# Nanobody substitutions at the surface of a WYL domain protein

The starting design was a 121-residue nanobody directed at a WYL domain-containing protein from Flavobacteriaceae. All structures and binding effects described here were computed, and none was measured.

Target: MYVKAQVKKAIIDKRNIFIKYRKFDGDISERLVSDLDYNNSYTDDGFYNDHIKGFCHLRGEERTFRVSRITSITLL

Starting nanobody: QVQLQESGGGLVQAGGSLRLSCAASGRTSGIEYMGWYRQAPGKERELVATITRGGSPFYADSVRGRFTIARDNAKNTVYLQMNSLNPEDTAVYYCNAVGRDPSGRKKRNYWGQGTQVTVSS

Numbering runs sequentially along each chain, without an antibody numbering scheme. Residues belong to the nanobody unless marked as the target's.

The nanobody sat against the target's strands and adjoining loops. Framework residues Y37, R45 and W111 packed against target L58, while L47 and CDR2 residue F58 met target F18. Y33 of CDR1 and V98 of CDR3 lay against target H57. R100 and K107 formed salt bridges with target D35, as did E44 with target K23 and R31.

## CDR2 and the surface around target F18 and L32

Round 1 introduced I31L/F58I/K106R. F58 had packed against target F18 and L76, whereas I31 and K106 had no stable contacts. The variant was a better predicted binder and became the working design. I58 kept those partners and added target L32, suggesting that a branched aliphatic side chain suits this hydrophobic patch, although its effect was not isolated. Y33 also reached target L32, and D61 gained a salt bridge to target K20 and a backbone hydrogen bond to target E30. E46 no longer lay near the like charge of that glutamate, T50 loosened from target L32, and K107 lost a hydrogen bond to target S34.

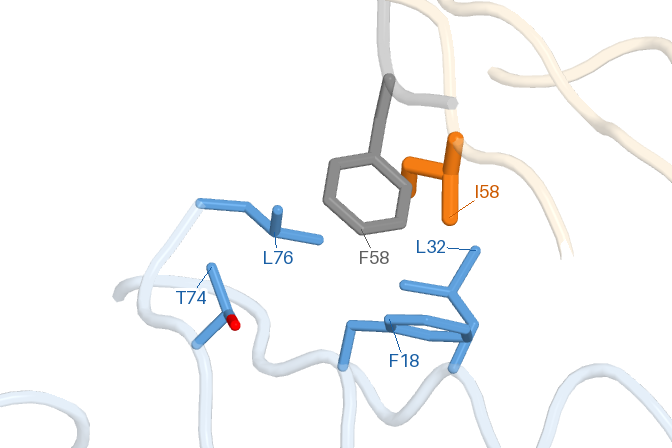
F58I with target F18, L32, T74 and L76, showing the old side chain in gray, the new one in orange and target residues in blue. These views use one predicted model apiece and draw its polar contacts as dashes; the discussion ignores those that don't recur across predictions.

In round 2, T50K/Y59S replaced residues that only grazed target L32 and F18, respectively. Computed binding fell sharply. K50 packed against target L32 and hydrogen-bonded to target H57, while S59 remained marginal. These contacts do not explain the loss, but burying a lysine or removing the tyrosine ring may have been costly.

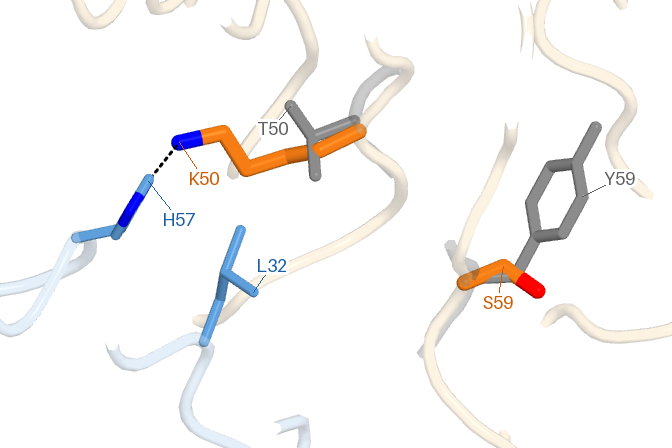
T50K/Y59S with target L32 and H57.

Round 3 tested T50S/I58Y/V98L. T50 had skimmed target L32, I58 had covered target F18, L32 and L76, and V98 had rested on target F55 and H57. The calculation strongly disfavored the variant and gave no reliable binding orientation. Enlarging the side chains at 58 and 98 may have spoiled their hydrophobic fit.

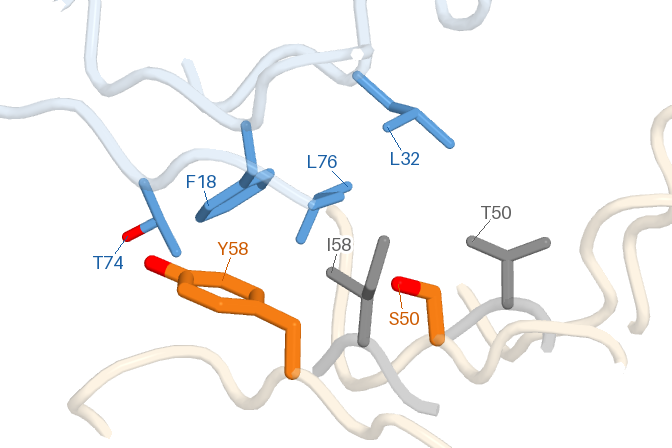
I58Y and T50S with target F18, L32, T74 and L76.

## CDR3 and the neighboring CDR2 contacts

Round 4, I58T/R100Q/K107Q, altered the isoleucine on the hydrophobic patch, the arginine paired with target D35, and the lysine lying against target D35 and F55. A large predicted loss followed, with no dependable placement on the target. Glutamine cannot form a salt bridge and threonine offers less nonpolar surface than isoleucine, so either kind of change could have contributed.

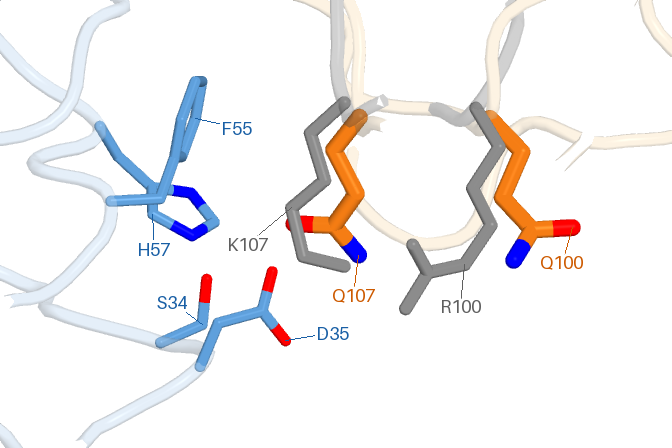
K107Q/R100Q laid onto the working design's pose, with target S34, D35, F55 and H57.

T50I/I58Y/N109D followed in round 5. It changed both CDR2 residues near target L32, along with N109, which hydrogen-bonded to the backbone of target H57 and packed against target G60. By the model, this variant was far less likely to bind, and its position was uncertain. Crowding in CDR2 and a negative charge beside the target backbone were both plausible causes.

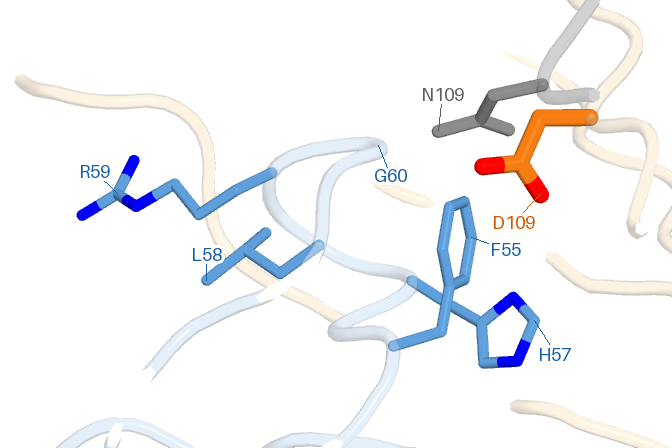
N109D with target F55, H57, L58, R59 and G60.

Round 6 applied T50V/Y59L to the residues lightly touching target L32 and F18. The result was a much poorer predicted binder. V50 and L59 made the same faint contacts, leaving the loss unexplained by the interface. The original residues may help to support the nanobody's own structure.

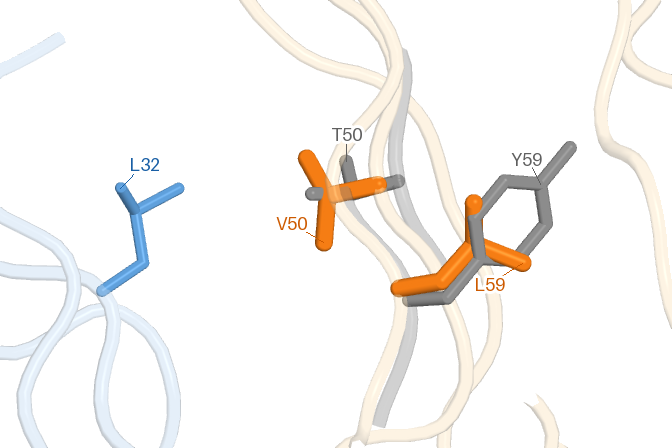
T50V/Y59L with target L32.

Round 7 combined I58Y/V98L/N109T, at residues that contacted the target's F18 patch, its F55 and H57 side chains, and its H57 backbone and G60, respectively. Computed binding went down steeply. Y58 met target F18, T74 and L76 but not L32, and L98 kept the valine's partners. T109 packed against target F55 and G60 without the hydrogen bond. K107 gained a salt bridge to target D35, while D61 lost its backbone bond to target E30. The larger side chains may have shifted the fit unfavorably.

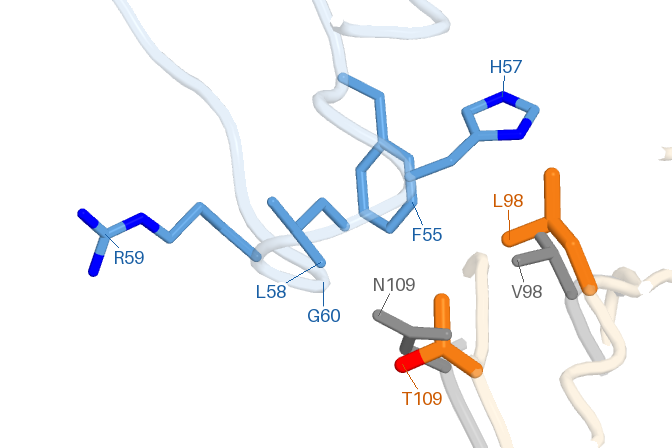
N109T and V98L with target F55, H57, L58, R59 and G60.

In round 8, I58F/K107R/N109S restored phenylalanine on the hydrophobic patch and replaced the lysine beside target D35 and F55 and the asparagine bonded to target H57. Predicted binding was essentially unchanged, and the working design was retained. F58 lacked the contact with target L32, and D61 lost its bond to target E30. However, R107 formed a salt bridge with target D35, S109 kept the backbone hydrogen bond, and W111 packed against target L58. Gains and losses may have canceled.

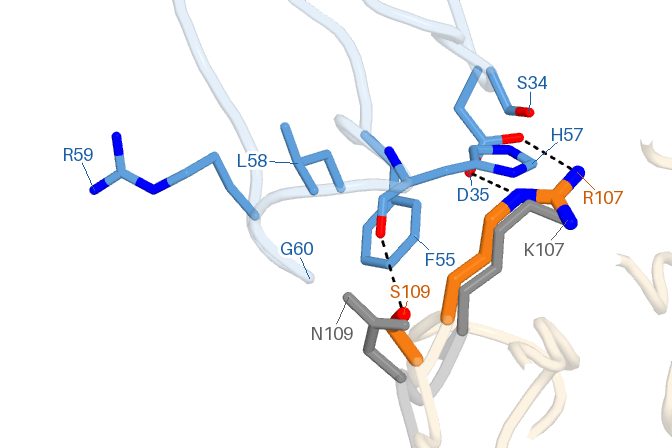
K107R/N109S with target S34, D35, F55, H57, L58, R59 and G60.

Round 9 made R108P/N109A. R108 had no lasting target contact, while N109 engaged the target's H57 backbone and G60. The pair gave a predicted gain and was carried forward. Neither new residue held a contact, so the asparagine's hydrogen bond was dispensable in this setting. Proline may have stiffened CDR3 in a useful shape, but the two substitutions were not separated.

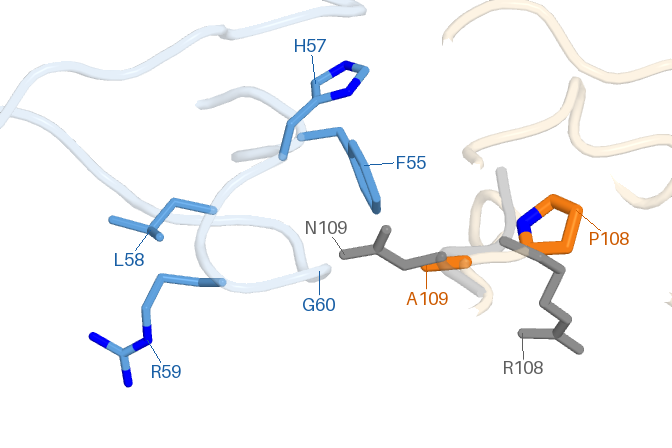
N109A/R108P with target F55, H57, L58, R59 and G60.

## CDR1 and the surface around target H57

Round 10 introduced Y33G/Y59F/V98A. Y33 had hydrogen-bonded to target N16 and packed against target L32 and H57, Y59 had brushed target F18, and V98 had contacted target F55 and H57. The predicted loss was large, and no convincing complex emerged. Shortening both 33 and 98 probably stripped much of the packing around target H57.

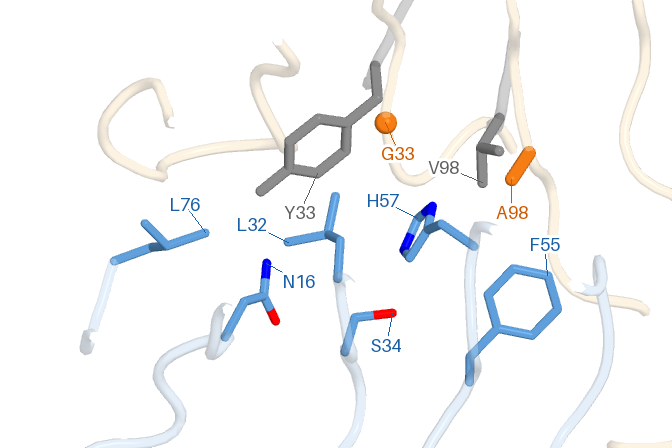
Y33G and V98A with target N16, L32, S34, F55, H57 and L76.

Round 11 made more conservative substitutions, Y33F/V98L, at the same two residues flanking target H57. This variant was also heavily disfavored by the calculation and could not be placed reliably. Every variant with a smaller or larger residue at 98 had fared badly, consistent with a close fit for valine, though loss of the tyrosine hydroxyl could also have mattered.

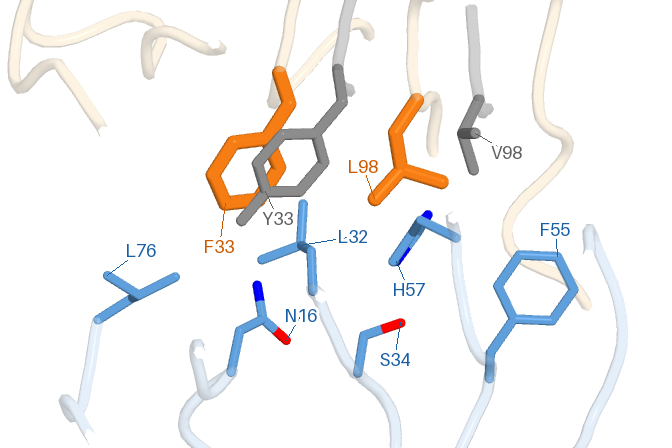
Y33F/V98L with target N16, L32, S34, F55, H57 and L76.

Y33K/I58S, in round 12, replaced the tyrosine and isoleucine that both packed against target L32. The model rated binding far less likely and left the orientation unresolved. A charged chain and a small polar group were presumably poor cover for this nonpolar surface.

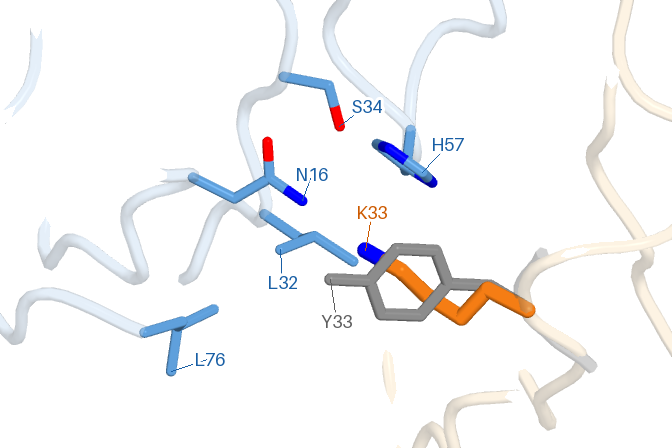
Y33K laid onto the working design's pose, with target N16, L32, S34, H57 and L76.

## The CDR2 and CDR3 periphery

Round 13 returned to the light contacts with target L32 and F18 through T50H/Y59L. Computed binding dropped severely, without a trustworthy pose. A structural role for T50 or Y59 again seemed possible, although neither was ever changed alone.

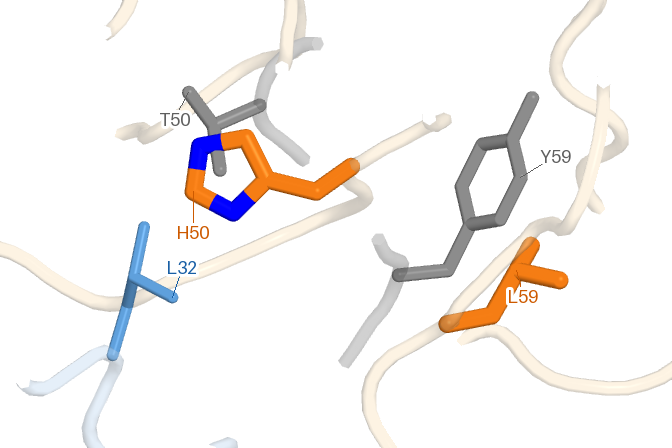
T50H/Y59L with target L32.

In round 14, T52S/R53S shortened two CDR2 residues that had no persistent target contact. The calculation favored this variant, which became the working design. Neither serine engaged the target, and the hydrogen bond from Y33 to target N16 disappeared, suggesting that it was not essential. Any benefit was probably indirect, perhaps through loop shape or reduced positive charge.

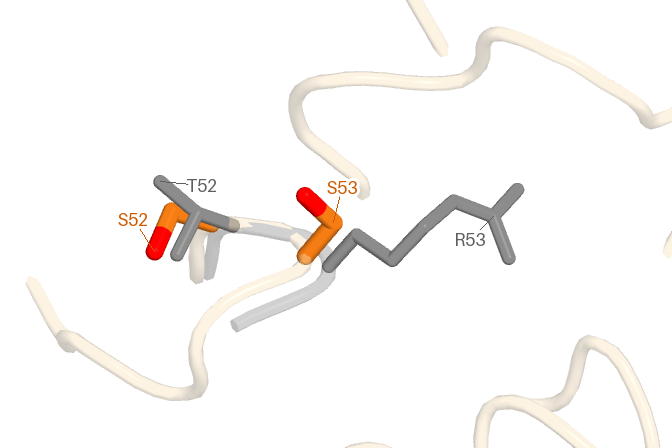
T52S/R53S, with no target residue near enough to be drawn.

Round 15 tested S56E/P102S/R105K at positions that likewise lacked stable contacts. Predicted binding stayed about level, and the substitutions were not kept. The new side chains remained clear of the target, which may explain their tolerance. Y33 regained its bond to target N16 without evident benefit.

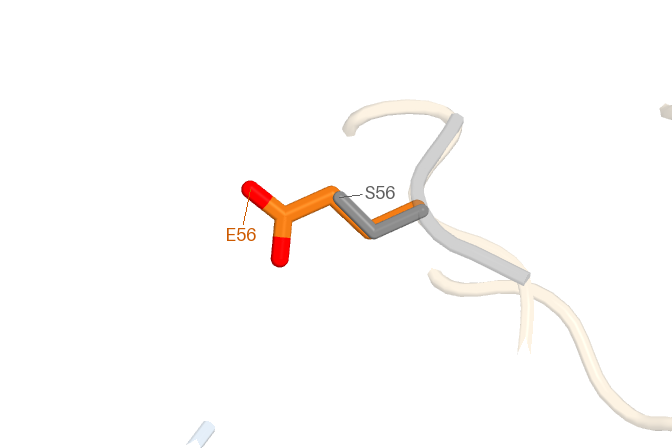
S56E, with no target residue near enough to be drawn.

Round 16 used S56E/R105K/K107P. Of the original residues, only K107 touched the target, by now just grazing its F55. The variant was a poorer predicted binder. P107 packed against target F55, K105 brushed target D35 and F55, and Y33 again bonded to target N16. However, R100 and R106 both lost salt bridges to target D35, and R106 lost its packing against target F55. Because S56E and R105K had been tolerated in round 15, the proline was the likeliest cause, perhaps by redirecting the loop.

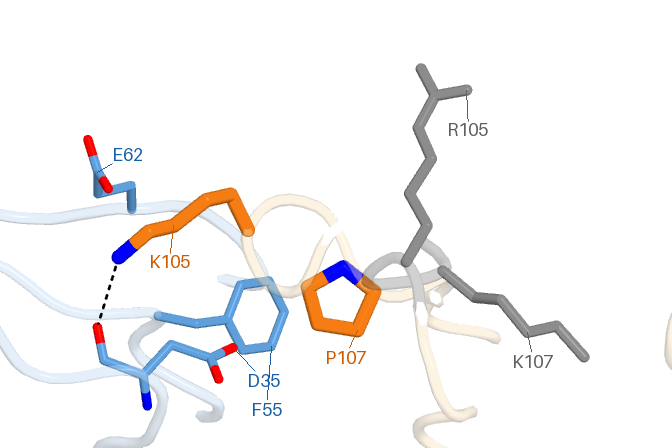
K107P and R105K with target D35, F55 and E62.

## The complete interface

The best design came from round 14 and carried I31L/T52S/R53S/F58I/K106R/R108P/N109A. It was a far better predicted binder than the starting nanobody, with a confidently modelled interface.

Final nanobody: QVQLQESGGGLVQAGGSLRLSCAASGRTSGLEYMGWYRQAPGKERELVATISSGGSPIYADSVRGRFTIARDNAKNTVYLQMNSLNPEDTAVYYCNAVGRDPSGRRKPAYWGQGTQVTVSS

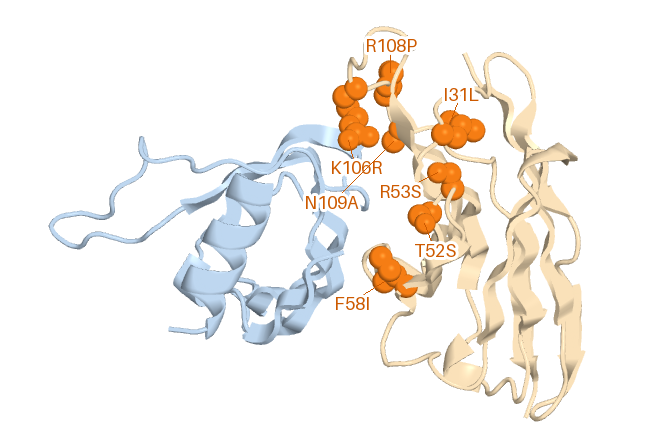
The final complex, with the target in pale blue, the nanobody in pale orange and side chains that differ from the start as orange spheres.

The predictions favor closely fitted hydrophobic side chains on this target. These are isoleucine at 58 against target F18, L32 and L76, tyrosine at 33 against target L32 and H57, and valine at 98 against target F55 and H57. Framework residues extend the packing, with L47 on target F18 and Y37 and R45 on target L58. Complementary charges complete the interface: R100 and R106 pair with target D35, E44 with target K23, and D61 with target K20. Proline at 108 with alanine at 109 is favored, as are serines at 52 and 53, despite their lack of stable contacts.

The calculations argue against tyrosine or small polar residues at 58, replacement of Y33, T50, Y59 or V98, and CDR3 changes such as K107P that may pull the arginines away from target D35. Each of these cautions rests on combined substitutions, so the cost of any single one remains an inference.